# Side chains at the interface of a thioredoxin minibinder

Our starting design was an 89-residue minibinder, modelled with two helices and a strand lying against its target, the redox protein thioredoxin.

The target sequence: MPLFQGQPVDVDQAAFDRHIGRGSLPVLVDFWASWCGPCRAMAPAFKAAAADLEPHVRLLKVDTEAEQGIAGRYRIQSIPTLILFKGGREVARQAGAMDRGRLVAWVRQTLASA

The starting binder: MKRYKVDLTIFFIQNGERKSESSVKYIEVKDGEKLSDHQAKIALEQMVKILPDFEPDPNLTHEENIQALQKSDPNFNVYEIYMKTEEIK

Folding the sequences together gives this model.
């Protein structure tokens, strides 16, 4: 089995900070909660997007219930919310569920402009 | 015990049309209770107002009822939930 299987990584605060602050790759983060129907509906599309975007973009998932500190830091008020980071900084965000194609296109267009 | 003001908007598609419904709730969260349980309850209550024929099952969690509600009508799809929760001192 490959070491990296093209799947998003669920992170706590320490892991989140490592990925955002230390890596050279853009990082795409899905902010979600278990009670959020559209978050659960988007999860397969986000997982599938890993196949399209990795290894050039790191994909993370942050459970806003478990990681209230991260959610507060980025003022997450809508879920699902996708945030794209580059060079340790937020460069774009989108609220609301997207399908795989729109998600991948959004990421690629955003990175081409940043 | 902590008190919160919750501003909630459900963004959904119903019969192909994009719509939203907003509300403001005031809640009290007792020591030992989770804020997230209250947030799930508020979201479910707002969704029931949108689909009043859905009857929540008291044997299910709020999260389970939300999932059942979203599956109950193929012409109803929630795509975003805005919830701003502010503690009241």
């Amino acid at each position: 089995m490959p070491l990296f299987q093209g799947q998003p990584v669920d992170v706590d605060q320490a892991a989140f900070d490592r990925h955002i602050g230390r890596g050279s790759l853009p990082v795409l983060v899905d902010f979600w909660a278990s009670w959020c129907g559209p978050c659960r509906a988007m999860a397969p599309a986000f997982k599938a997007a890993a196949a399209d975007l990795e290894p050039h973009v790191r994909l993370l998932k942050v459970d806003t219930e478990a990681e209230q500190g991260i959610a507060g830091r980025y003022r997450i008020q809508s879920i699902p919310t996708l945030i794209l980071f580059k060079g340790g900084r937020e460069v774009a965000r989108q609220a609301g569920a997207m399908d795989r194609g729109r998600l991948v296109a959004w990421v690629r267009q955003t990175l081409a402009s940043a | 015990m902590k008190r919160y003001k919750v501003d909630l908007t459900i963004f959904f598609i119903q019969n192909g049309e994009r719509k939203s419904e907003s509300s403001v709730k005031y809640i009290e969260v007792k020591d030992g209770e989770k804020l997230s349980d209250h947030q799930a309850k508020i979201a479910l209550e707002q969704m029931v107002k949108i689909l009043p024929d859905f009857e929540p099952d008291p044997n299910l969690t709020h999260e389970e009822n939300i999932q059942a509600l979203q599956k109950s009508d193929p012409n109803f799809n929630v795509y975003e939930i805005y919830m701003k929760t502010e503690e009241i001192k």

Every structure and effect on binding here came from prediction, so treat them as presumably reasonable guesses rather than measurements.

The binder's third strand ran along two target loops, with its Tyr79, Ile81 and Met83 making backbone hydrogen bonds to target Ala97, Ile79 and Gln77, respectively. On its first helix, Gln39, Ala40 and Ala43 gathered around target Trp35, while its second helix reached target Ser34 and Arg40. Each mutant was compared with the parent sequence, meaning the best design up to that point.

## Ser36Lys/Glu80Asn

The verdict on Ser36Lys/Glu80Asn was diminished predicted affinity. Binder Ser36, on the first helix, had hydrogen-bonded to target Glu65, and binder Glu80, on the third strand, to target Ser78. The mutant could not be placed reliably on the target, and neither substitution could be blamed alone.

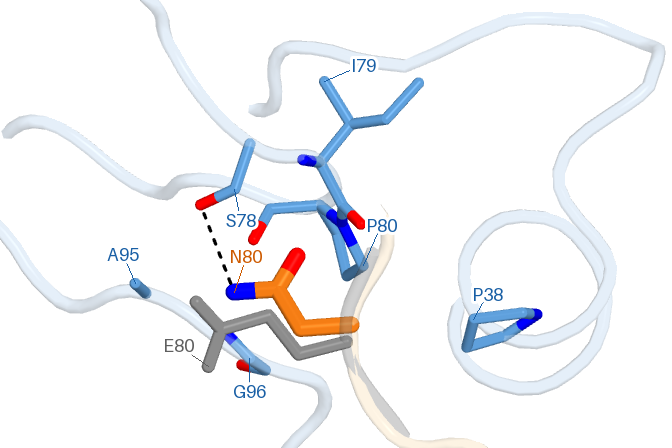
Glu80Asn near target Ser78, Ala95 and Gly96, with the old side chain gray, the new one orange and target residues blue. The close-ups each come from a single predicted structure, whose polar contacts are dashed; the discussion ignores those that don't recur across predictions.

## Tyr82Leu

Put simply, Tyr82Leu was predicted to leave the binder sticking about as before. On the third strand, tyrosine had rested against target Gln77, and leucine reached both Gln77 and Ser78. The aromatic ring therefore seemed dispensable, but the parent sequence stayed as it was.

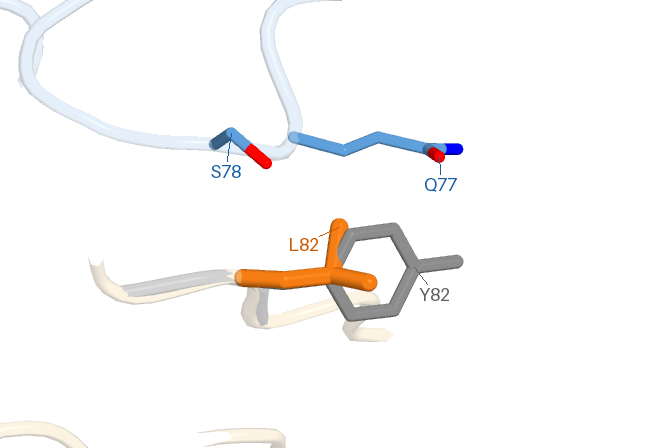
Tyr82Leu beside target Gln77 and Ser78.

## Tyr79Leu/Glu80Ser

With Tyr79Leu/Glu80Ser, the binder's modelled hold loosened sharply. These strand neighbours had supplied a backbone bond to target Ala97 and contacts with target Ser78, Ala95 and Gly96. A short serine may have covered too little of that surface, but no dependable arrangement emerged, and the leucine could also have been responsible.

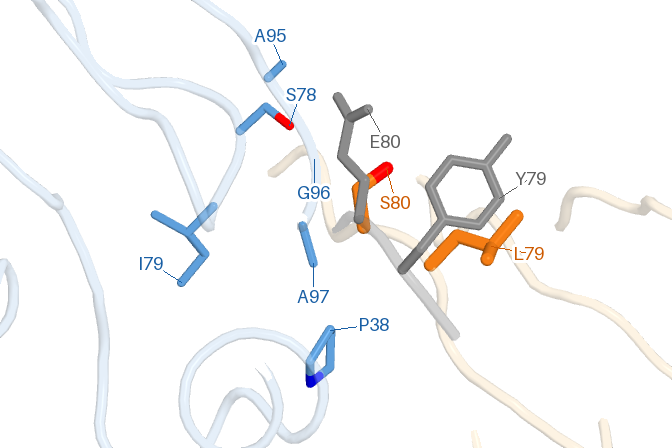
Tyr79Leu/Glu80Ser with target Ser78, Ala95, Gly96 and Ala97.

## Gln67Asp

When Gln67Asp was made, binding was predicted to be far better. Glutamine on the second helix had simply leaned against target Arg40. Aspartate kept that contact and added a salt bridge to the positively charged arginine. The charge pairing apparently outweighed two losses elsewhere: binder Ser36's hydrogen bond to target Glu65, and binder Ala43's packing against target Trp35. This mutant became the parent sequence.

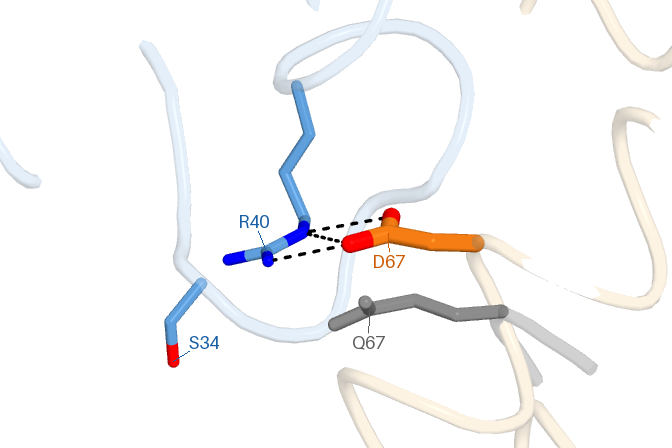
Gln67Asp with target Ser34 and Arg40.

## Gln70Met

Once Gln70Met was introduced, the design became a tighter binder in the prediction. Further along the second helix, glutamine had only grazed target Pro38, whereas methionine settled against both Gly37 and Pro38. A flexible, nonpolar side chain plausibly suited this end of a target helix, where neither residue offers a polar side chain. Met70 was carried forward alongside Asp67.

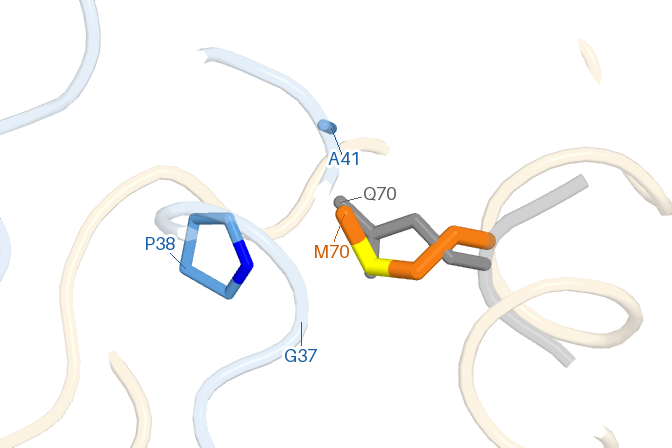
Gln70Met with target Gly37, Pro38 and Ala41.

## Met47Leu/Asp67Glu

Think of Met47Leu/Asp67Glu as a large downgrade to predicted binding. Position 47, on the binder's first helix, had no lasting target contact with either side chain. Glu67 kept the salt bridge to target Arg40 but lost the packing against it. Meanwhile, binder Glu63 gained contact with target Trp35, and binder Gln39 lost a hydrogen bond it had by then formed to target Glu65. Glutamate's extra length may have spoiled the fit, although an indirect effect of Leu47 remained possible.

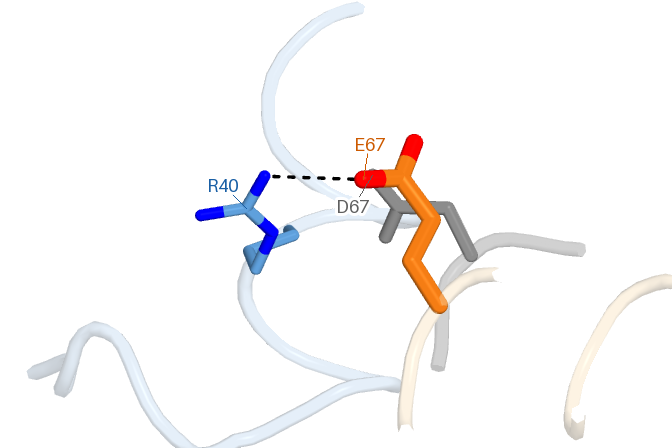
Asp67Glu facing target Arg40.

## Glu80Arg

The status of Glu80Arg was that computed affinity was roughly retained. Arginine gave up the hydrogen bond to target Ser78 but still lay across Ser78, Ala95 and Gly96. Since even a charge reversal was tolerated, covering this patch probably mattered more than carrying a negative charge. The parent sequence kept glutamate.

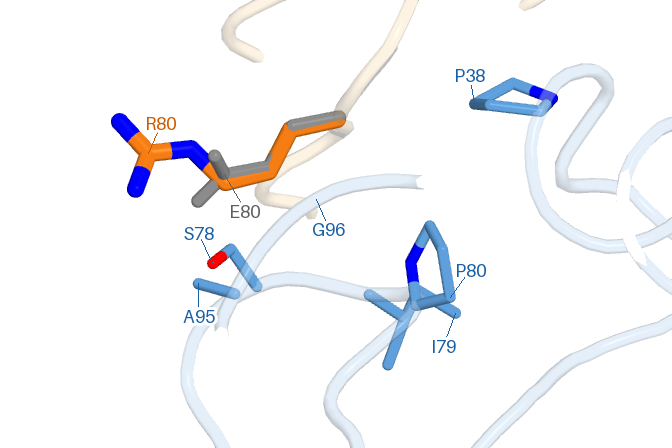
Glu80Arg with target Ser78, Ala95 and Gly96.

## Glu80Lys

In plain terms, Glu80Lys was predicted to make the binder stick far less tightly. Lysine still met target Ala95 and Gly96, but lost both the hydrogen bond and the packing with Ser78. Positive charge alone could hardly explain this, given the arginine result. Perhaps the broad tips of glutamate and arginine spanned both target loops in a way that lysine's small tip did not.

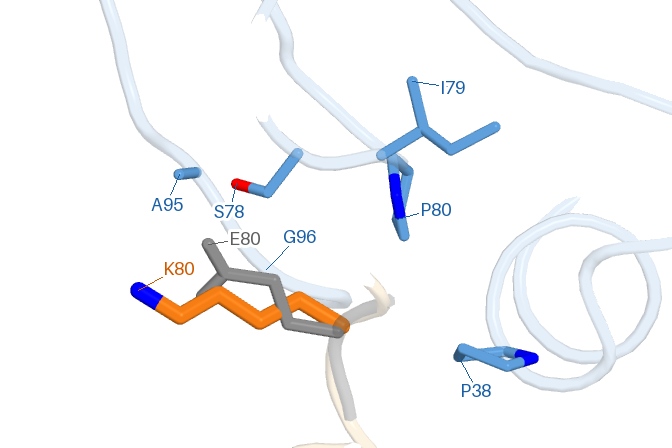
Glu80Lys with target Ser78, Ala95 and Gly96.

## Ile66Leu

With Ile66Leu, the binder's predicted grip loosened. Isoleucine on the second helix had only brushed target Trp35 and Gly37. Leucine made fuller contact with Trp35, but binder Gln39 lost its hydrogen bond to target Glu65. The local gain may thus have come at a greater cost nearby.

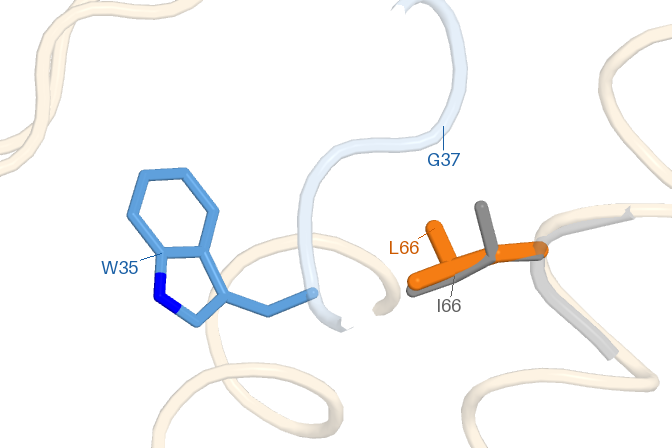
Ile66Leu beside target Trp35 and Gly37.

## Met70Ser/Ile81Tyr

When Met70Ser/Ile81Tyr was made, binding was expected to be much poorer. Serine gave up methionine's contacts with target Gly37 and Pro38. On the strand, tyrosine kept isoleucine's backbone bond to target Ile79 and its contacts with Trp35 and Pro38, adding Cys36.

The first helix's contacts changed too: binder Ser36 and Ala43 re-engaged target Glu65 and Trp35, respectively, while binder Gln39 lost its hydrogen bonds to both. The missing methionine, the bulky tyrosine or both could have caused the decline.

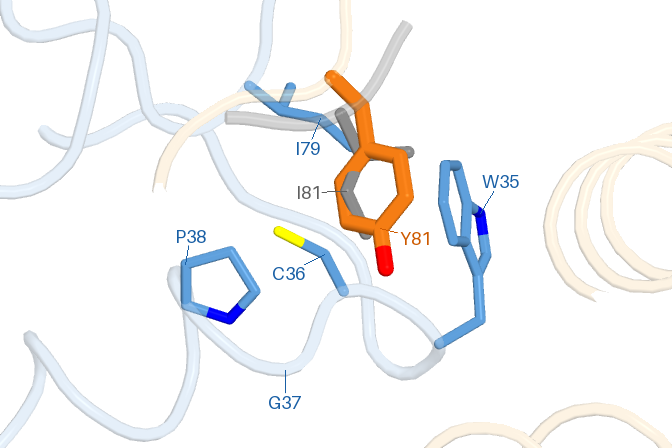
Ile81Tyr among target Trp35, Cys36, Pro38 and Ile79.

## Ala40Leu

Once Ala40Leu was introduced, the modelled binder was neither appreciably tighter nor weaker. Leucine sat against target Trp35 as alanine had, while binder Gln39 lost its hydrogen bond to that tryptophan. There seemed to be room for a larger nonpolar group but no net benefit, and alanine stayed.

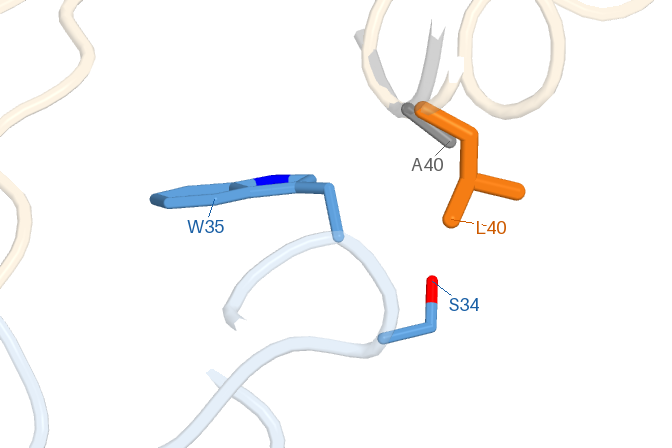
Ala40Leu next to target Ser34 and Trp35.

## Ala40Arg

Ala40Arg amounted to a severe downgrade in computed binding. The new arginine kept contact with target Trp35, hydrogen-bonded to Ser34 and formed a salt bridge with Glu65. Binder Glu63 and Ile66 also gained contacts, but binder Gln39 lost its hydrogen bonds to target Trp35 and Glu65. Arginine may have displaced its neighbour, though the contacts did not readily explain so large a drop.

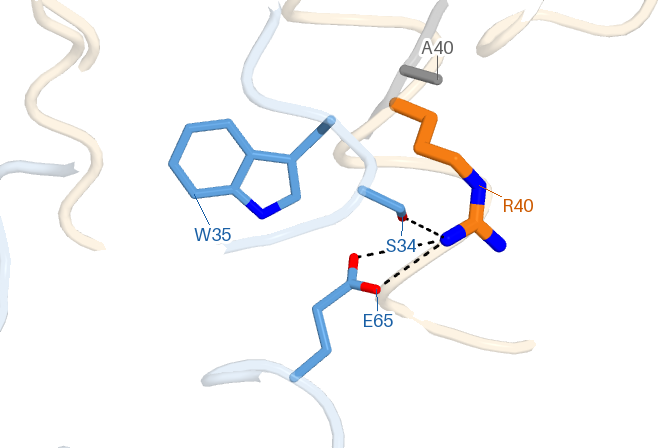
Ala40Arg with target Ser34, Trp35 and Glu65.

## Ala43Phe/Ile81Tyr

The verdict on Ala43Phe/Ile81Tyr was greatly diminished predicted affinity. Binder Ala43 had skimmed target Trp35, and binder Ile81 had nestled against target Trp35 and Pro38. Two aromatic rings might have crowded the tryptophan, but the mutant's position was too uncertain to tell.

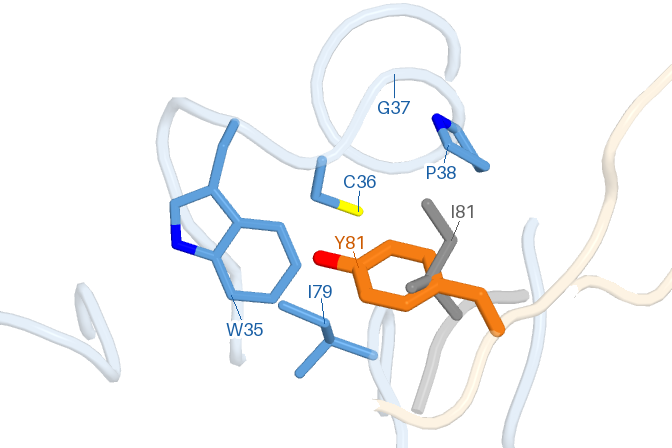
Ile81Tyr with target Trp35, Cys36, Gly37 and Pro38.

## Ala43Leu

Put simply, Ala43Leu left the binder's expected hold much as before. Leucine turned a glancing approach to target Trp35 into real packing, while binder Gln39 lost its hydrogen bond to target Glu65. The two effects may have cancelled, and the substitution was not kept.

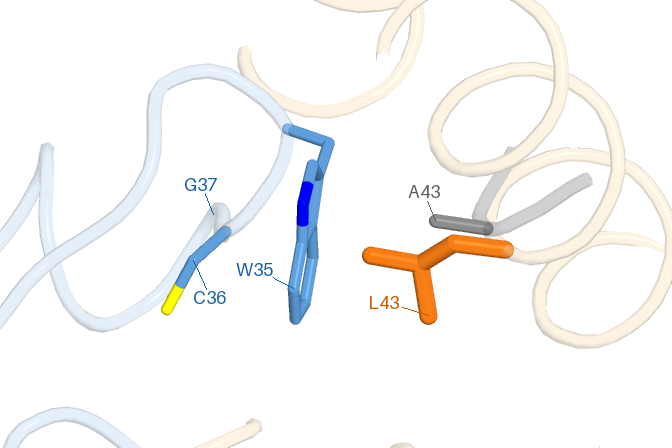
Ala43Leu near target Trp35, Cys36 and Gly37.

## Met70Ser/Val78Phe

With Met70Ser/Val78Phe, the computed hold loosened greatly. Binder Met70 and Val78, the latter on the third strand, had both touched target Pro38. Shrinking one and enlarging the other plausibly disrupted the fit around the proline, but no trustworthy complex emerged, and their effects could not be separated.

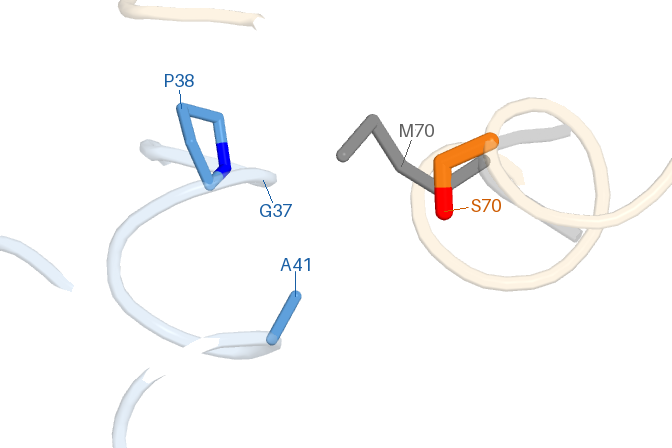
Met70Ser near target Gly37, Pro38 and Ala41, with the mutant laid onto the pose of the parent sequence.

## Gln39Lys/Ile81Val

When Gln39Lys/Ile81Val was made, binding was predicted to be better. Lysine traded glutamine's hydrogen bonds to target Trp35 and Glu65 for a salt bridge with Glu65, and lay against both residues. That suited its chemistry, a hydrocarbon stem ending in a positive charge. Binder Ser36 also regained contact with target Glu65.

Valine, though smaller than isoleucine, preserved the contacts with target Trp35 and Pro38 and the backbone bond to Ile79. The salt bridge was an appealing explanation, but neither substitution was tested alone. Both entered the parent sequence.

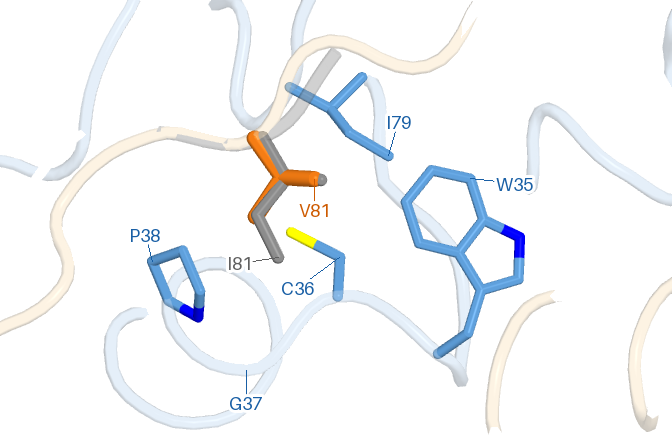
Ile81Val among target Trp35, Pro38 and Ile79.

## Val48Ala

Once Val48Ala was introduced, predicted binding was about the same. Neither side chain at this first-helix position made consistent contact with the target, which probably explained the tolerance. Binder Glu63 picked up a contact with target Arg40, but the substitution was not carried forward.

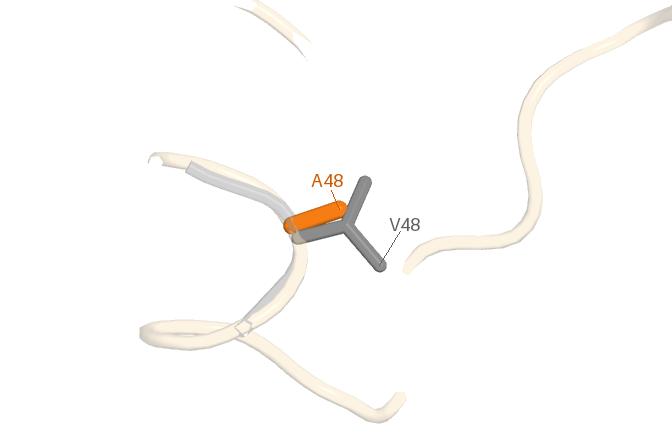
Val48Ala, with no target residue close enough to be drawn.

## What thioredoxin wanted from a binder

The best design overall carried Gln39Lys/Gln67Asp/Gln70Met/Ile81Val. It was predicted to bind far better than the starting design, and its interface was modelled with confidence.

Its sequence: MKRYKVDLTIFFIQNGERKSESSVKYIEVKDGEKLSDHKAKIALEQMVKILPDFEPDPNLTHEENIDALMKSDPNFNVYEVYMKTEEIK

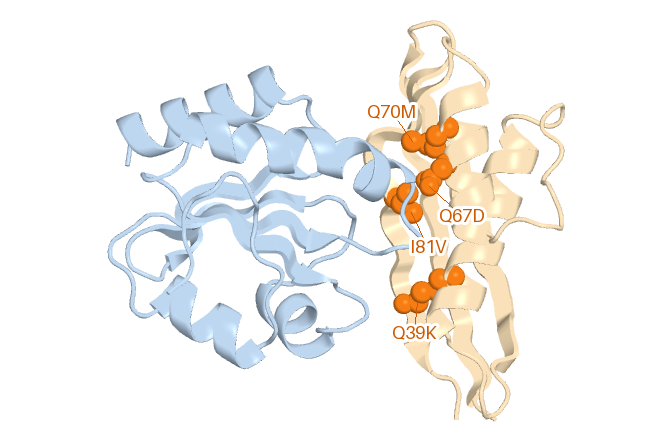
The whole final complex, with the target pale blue, the binder pale orange and the side chains that differ from the start as orange spheres.

The predictions favored a strand anchored by backbone hydrogen bonds to target Ile79 and Ala97, together with nonpolar cover for target Trp35, Gly37 and Pro38. Binder Ala40, Met70, Val78, Val81 and Met83 provided that cover. Around it they favored complementary charges: a short aspartate at binder position 67 for target Arg40 and, in company with Val81, lysine at binder position 39 for target Glu65. At binder position 80, they preferred glutamate or arginine, which reached target Ser78 as well as Ala95 and Gly96.

Leucine was tolerated without benefit at binder positions 40, 43 and 82. The predictions argued against lysine at 80, arginine at 40 and leucine at 66. More tentatively, since these appeared only in double mutants, they disfavored glutamate at 67, serine at 70, short polar residues at 80 and aromatic rings at 43, 78 or 81. Overall, they appeared to reward side chains that fitted their own patch of the target without unsettling their neighbours.